# Side chains at a nanobody–lipoprotein interface

The nanobody covers a patch of β-strands and connecting loops on its target, a lipoprotein. This surface mixes hydrophobic valines and leucines with threonines and other polar or charged residues.

Target sequence: MKKLLVIAALLSLTACSKVSIENYEKISVGMEKAELEKVLGSADSCEEKTLHTNCVWGNESKNITVTLVSDRVTLFSKKGL

Starting nanobody: QVQLQESGGGLVQAGGSLRLSCAASGSTDGINVMGWYRQAPGKEREQVAGISSVGITDYADSVKGRFTISRDNDTVYLQMNSLKPEDTAVYYCAADSFGSRYGPSSTLYWGQGTQVTVSS

Modelled complex:
Amino acid sequence: MKKLLVIAALLSLTACSKVSIENYEKISVGMEKAELEKVLGSADSCEEKTLHTNCVWGNESKNITVTLVSDRVTLFSKKGL
Amino acid sequence: QVQLQESGGGLVQAGGSLRLSCAASGSTDGINVMGWYRQAPGKEREQVAGISSVGITDYADSVKGRFTISRDNDTVYLQMNSLKPEDTAVYYCAADSFGSRYGPSSTLYWGQGTQVTVSS
């Protein structure tokens, strides 16, 4: 597990290595998307909805989900962390 | 389960002002973002403005500096200043609860629309 976490960070220069409770705790309301992506890396997916954009890091069992308005964080949640 | 009631539309001369209101009722606990769309005859419905539950706002380029969206709990307002004939449209209130692919689901609700007519 500990080695896997280090390897995941090295092997996954994308979302899974940065999908952690430590990084989740760095997110704040009002944060710009560019700043958010410095913390979490590029989102695995972002979907533009009628009133907001929804971005996801991770997978179905372990993820961070962020709701953006005007490229700023308005709401965020975690699962499996 | 959410109902949206719009008011404040009407006829106004160019350069004038109107204030639209939209009150949400029903199961409103999950509403996170509210906003306004508009549709002029023969055109697609377009976003005008949005506001989140924490006060983060978004505006279409065509209304920036003239329109102000604000929110008091489950009521959203659109202050429309320096109105132009091209602002003539039916204005629709919209409300969305938080949702995501892996988080809480979202549901989008629409009001019935209110007519804004700006005469030159």

Every structure and binding outcome here is computed rather than measured. Each mutant is made from the current lead, initially the starting nanobody, and compared with it. Substitutions are always in the nanobody, and numbering is sequential along each chain.

## 1. F98Y

F98 in CDR3 rests against target T67 and L75. What does adding a ring hydroxyl do?

Prediction: The effect is neutral, and F98 stays. Tyrosine keeps both contacts, with no apparent gain from its hydroxyl.

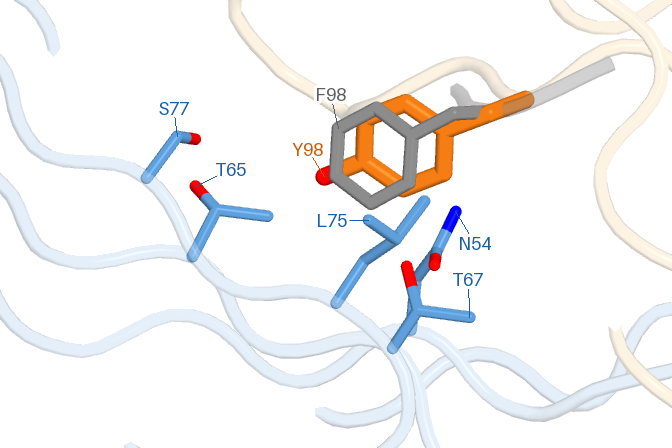
F98Y is shown with the old side chain gray, the new one orange, and target residues including T67 and L75 blue. Only one of the repeated predictions is pictured each time, with dashes for its possible hydrogen bonds; the text counts only contacts that most of the models share.

## 2. S52F

S52 in CDR2 touches and hydrogen-bonds to target T74. How does phenylalanine fare here?

Prediction: The effect is strongly negative. No reliable binding pose emerges, probably because the ring is too bulky and cannot replace the hydrogen bond.

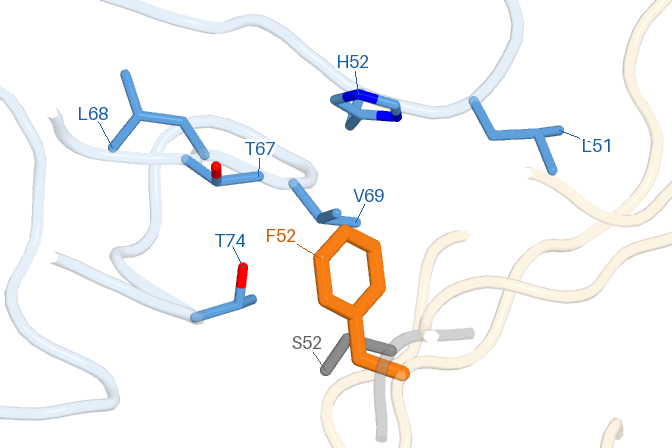
S52F is shown near target T67, V69 and T74.

## 3. Y102R

Y102 in CDR3 lies across target V56, N59, E60 and N63. What if it becomes arginine?

Prediction: Little change in affinity is expected, so the current lead stays. Arginine finds no lasting partner, suggesting that the tyrosine's contacts are dispensable.

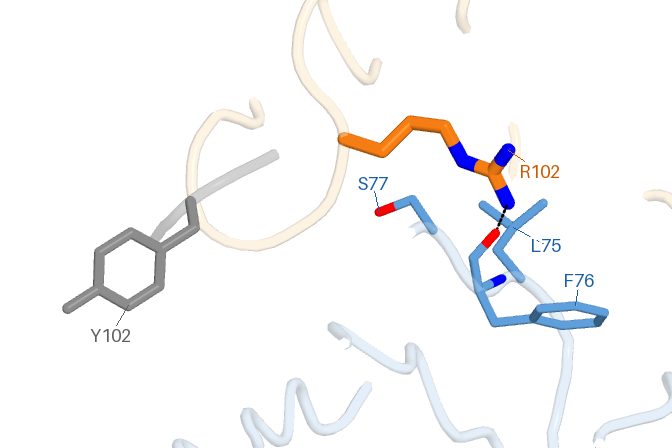
Y102R is shown with target L75, F76 and S77, the old binder overlaid on the new pose.

## 4. R101K

R101 in CDR3 hydrogen-bonds to target S45. How does lysine, also positively charged, compare?

Prediction: The effect is neutral, and R101 is retained. Lysine makes no persistent target contact, so the hydrogen bond probably contributes little.

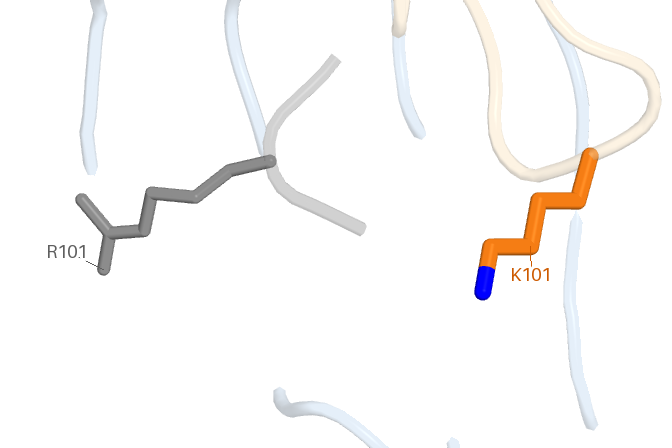
R101K is shown with the old binder overlaid on the new pose and no target residue near enough to draw.

## 5. F98I

F98 meets target T67 and L75 with an aromatic side chain. What happens with a branched aliphatic one?

Prediction: Expected affinity is about the same, and F98 remains. Isoleucine touches target H52 and T67, so an aromatic ring appears optional.

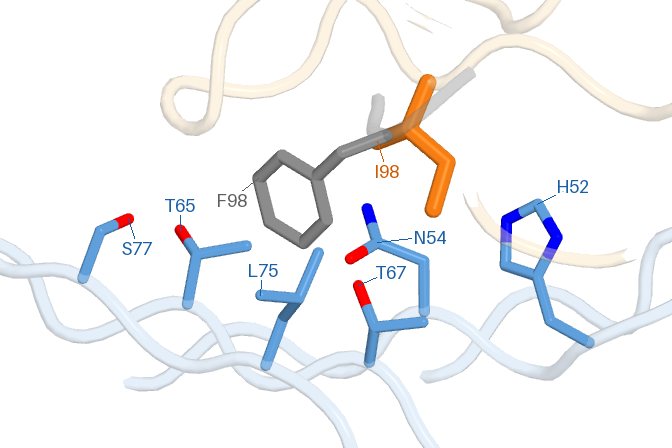
F98I appears beside target H52, T67 and L75.

## 6. G99L

The backbone of G99 in CDR3 hydrogen-bonds to target N54. What does adding a leucine side chain do?

Prediction: The effect is neutral, leaving the current lead in place. Leucine has no stable target contact, which suggests that this stretch of CDR3 can rearrange at little cost.

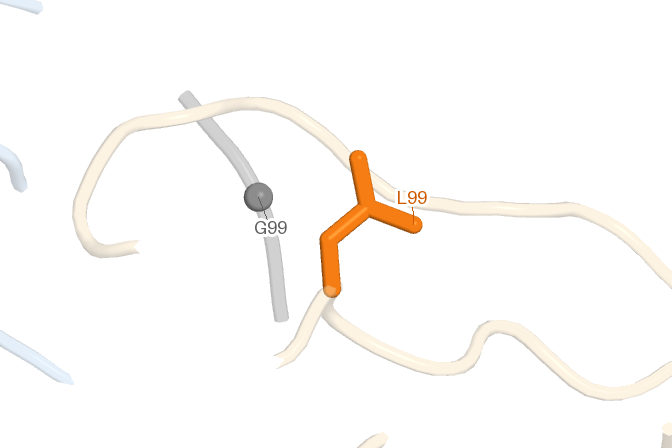
G99L is shown with the old binder superimposed on the new pose and no target residue within drawing range.

## 7. D96N

D96 in CDR3 contacts target L51 and H52, hydrogen-bonding to the histidine. What follows when its carboxylate becomes an amide?

Prediction: This is expected to reduce affinity sharply. The complex cannot be modelled with confidence. Asparagine is nearly the same size, so the likely cause is the loss of negative charge or of an acceptor oxygen.

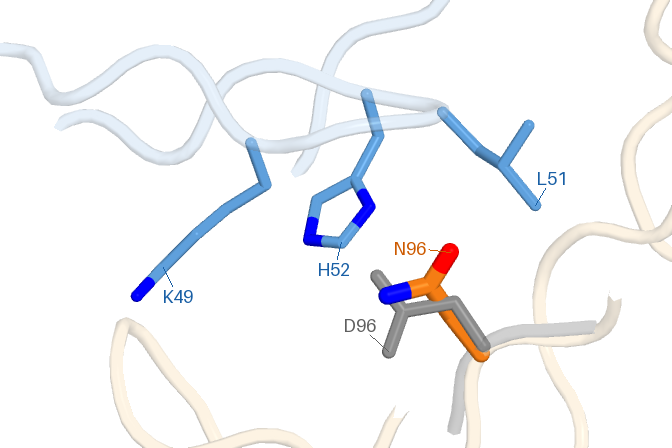
D96N is drawn with target K49, L51 and H52.

## 8. V33S

V33 in CDR1 sits against target L51 and V69. How does a small polar residue compare?

Prediction: A large negative effect results, with no dependable pose. Serine probably covers these two hydrophobic side chains poorly, and its hydroxyl would be costly to bury without a partner.

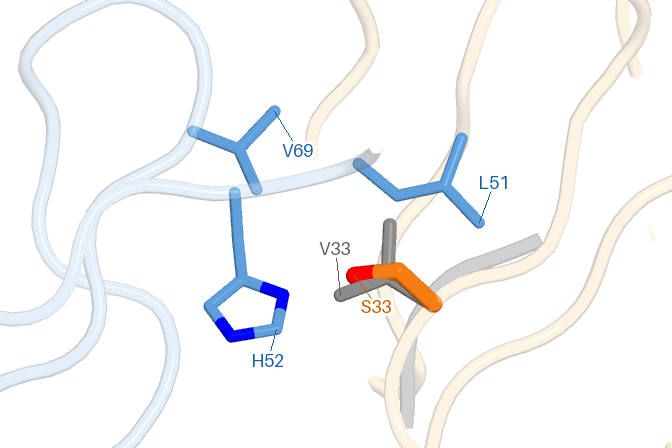
V33S is shown beside target L51, H52 and V69.

## 9. A94M

A94, at the base of CDR3, touches target L51. What does a longer hydrophobic side chain do?

Prediction: Methionine is expected to reduce affinity greatly. The nanobody's placement becomes uncertain, plausibly because there is room for little more than a methyl group.

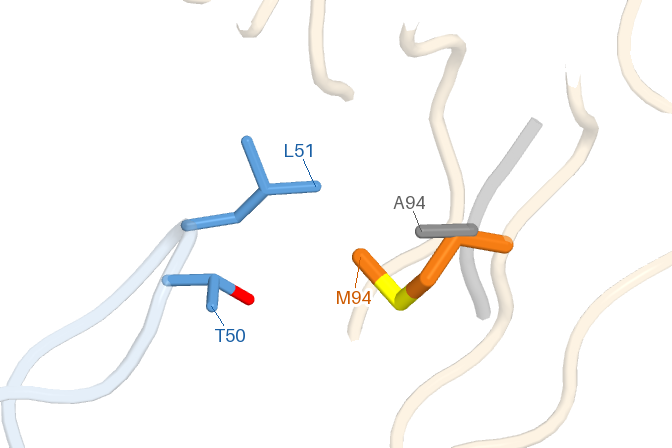
A94M appears with target T50 and L51.

## 10. I56L

I56 in CDR2 nestles against target V69, R72 and T74. How does its isomer leucine fare?

Prediction: The effect is negative. Without a trustworthy pose the cause is unclear, though isoleucine's branching near the backbone may fit this surface better.

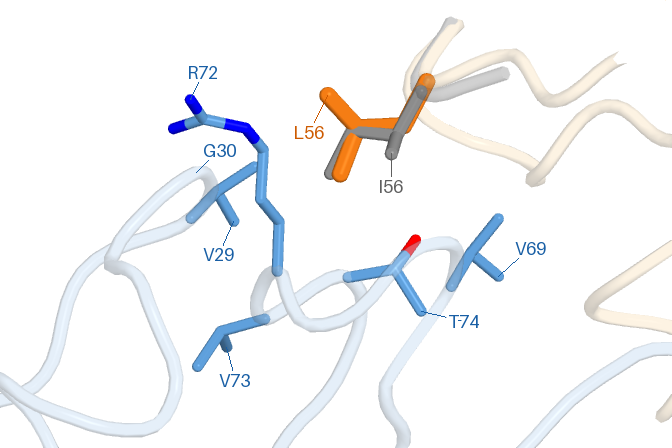
I56L is drawn among target V29, V69, R72 and T74.

## 11. L108A

L108 in CDR3 contacts target T50 and L51. What happens when it is trimmed to alanine?

Prediction: The effect is positive, and this mutant becomes the current lead. Alanine touches only target T50, while nanobody D96 gains contact with that threonine and hydrogen bonds to the backbone of target T50 and L51. Removing bulk may let the target loop settle against the aspartate.

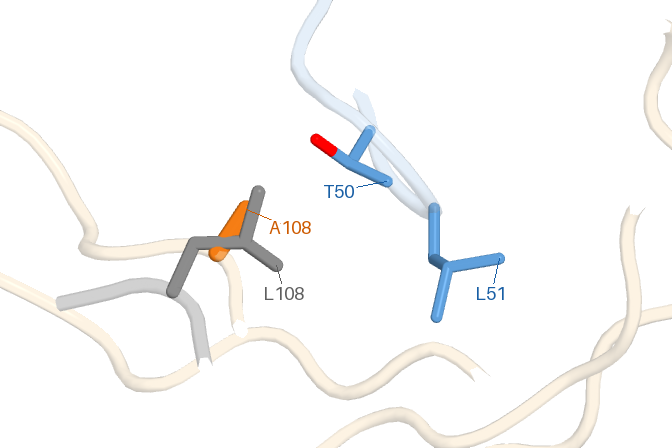
L108A is shown next to target T50 and L51.

## 12. I56L

With L108A in place, I56 still meets target V69, R72 and T74. What does leucine do in this background?

Prediction: It is again expected to reduce affinity. Leucine touches the same three residues, so the contacts alone do not explain the loss; a subtler difference in shape may.

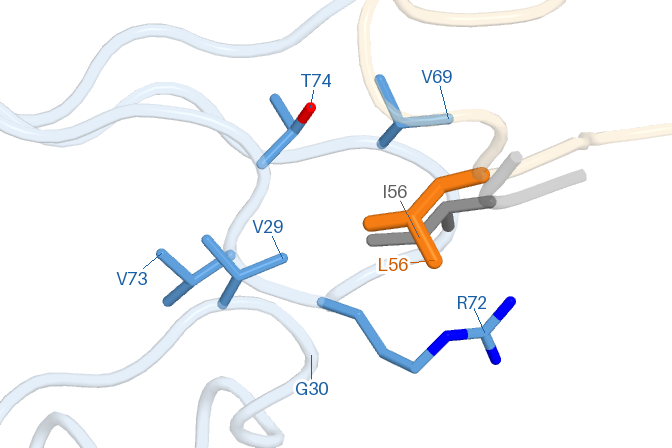
I56L is shown with target V69, R72 and T74.

## 13. S105W

S105 in CDR3 only grazes target K49. What does a large indole ring change?

Prediction: The effect is neutral, and the substitution is not kept. Tryptophan does lie against target K49, but this added contact apparently brings no net benefit.

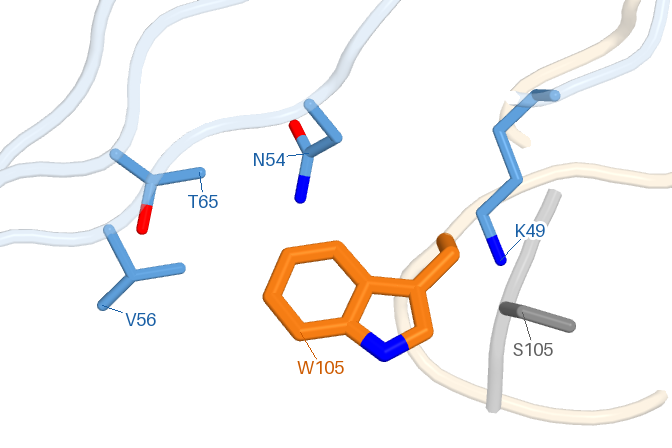
S105W appears with target K49, N54, V56 and T65.

## 14. D96S

D96 now touches target T50, L51 and H52, hydrogen-bonding to the backbone of the first two and to the histidine. What if it becomes serine?

Prediction: The effect is strongly negative, and no convincing pose forms. Since asparagine also fares badly, the carboxylate itself is probably what suits this loop's hydrogen-bond donors.

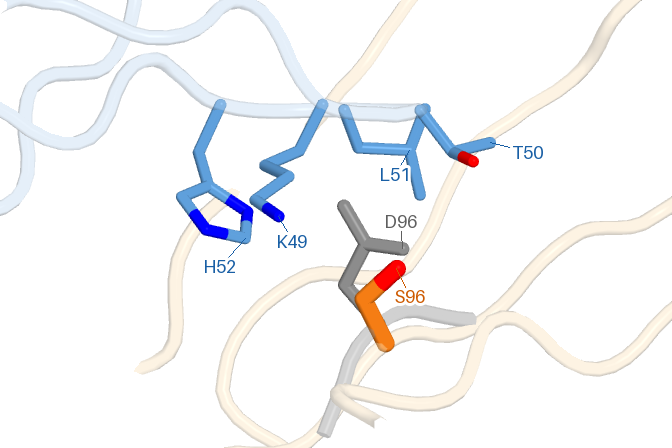
The D96S mutant is overlaid on the earlier design's pose, beside target K49, T50, L51 and H52.

## 15. D58L

D58 in CDR2 rests against target S70. How does a nonpolar residue of similar shape compare?

Prediction: Leucine is expected to reduce affinity. It still touches target S70, so no lost contact accounts for the result. A polar side chain may simply suit the serine and nearby water better.

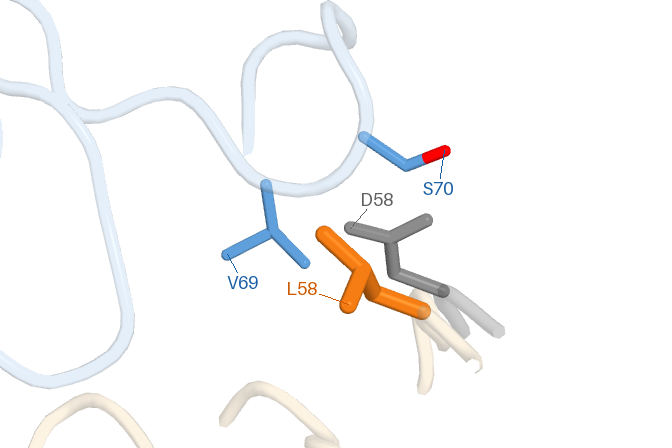
D58L is drawn with target V69 and S70.

## 16. S106V

S106 in CDR3 makes only glancing contact with target K49 and H52. What does valine do here?

Prediction: It is expected to enhance affinity greatly, making L108A+S106V the current lead. Valine packs against both residues, probably using the lysine's hydrocarbon stem and the histidine's ring. Elsewhere, nanobody D58 gains a hydrogen bond to target S70, nanobody S100 meets target T65, and nanobody A108 loses contact with target T50. A small shift across the interface may therefore contribute.

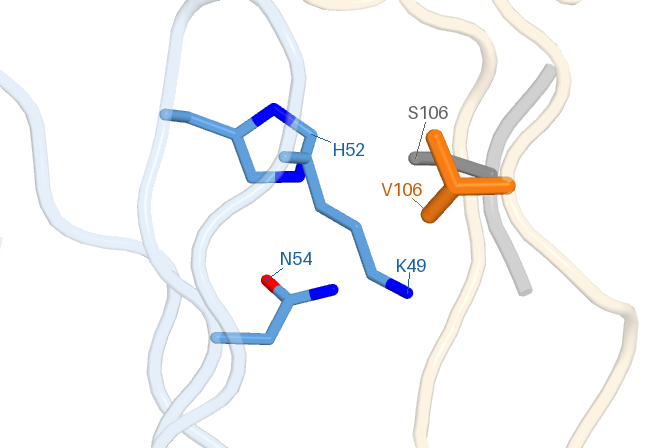
S106V is shown beside target K49, H52 and N54.

## 17. G35P

G35 in CDR1 is just within reach of target L51. What happens with proline?

Prediction: The effect is large and negative, with no reliable pose. Proline restricts the backbone and removes its amide hydrogen, which may distort the nanobody or crowd target L51.

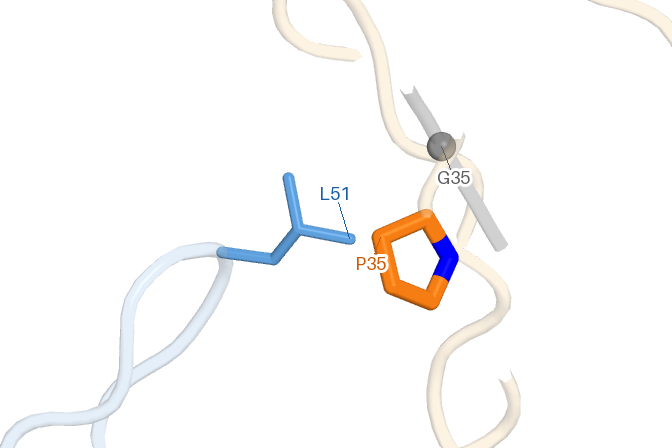
G35P appears next to target L51.

## What this target wants from a binder

The best design is L108A+S106V. Its interface is modelled with confidence, and its predicted binding is far better than that of the starting nanobody.

Final sequence: QVQLQESGGGLVQAGGSLRLSCAASGSTDGINVMGWYRQAPGKEREQVAGISSVGITDYADSVKGRFTISRDNDTVYLQMNSLKPEDTAVYYCAADSFGSRYGPSVTAYWGQGTQVTVSS

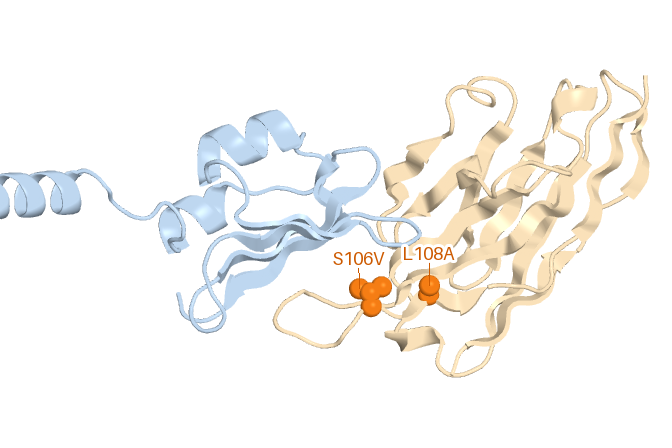
The final complex shows the target in pale blue and the nanobody in pale orange, with the L108A+S106V side chains as orange spheres.

The predictions favor a close fit around the target loop from K49 to H52. On the nanobody, this means aspartate at 96 for hydrogen bonds, valine at 33 and 106 for hydrophobic packing, alanine at 94 and 108, and glycine at 35. Nanobody framework residues Y37, Q47 and W110 also touch this loop, but are untested.

At a second patch, around target V69 to T74, the predictions favor a small hydrogen-bonding serine at nanobody position 52, isoleucine over leucine at 56, and aspartate over leucine at 58. Nanobody positions 98, 99, 101, 102 and 105 tolerate the substitutions tried without gaining from them, so a visible contact need not be an important one.

The changes to avoid, according to these models, are added bulk at 52 or 94, loss of the carboxylate at 96, a small polar residue at 33, and proline at 35.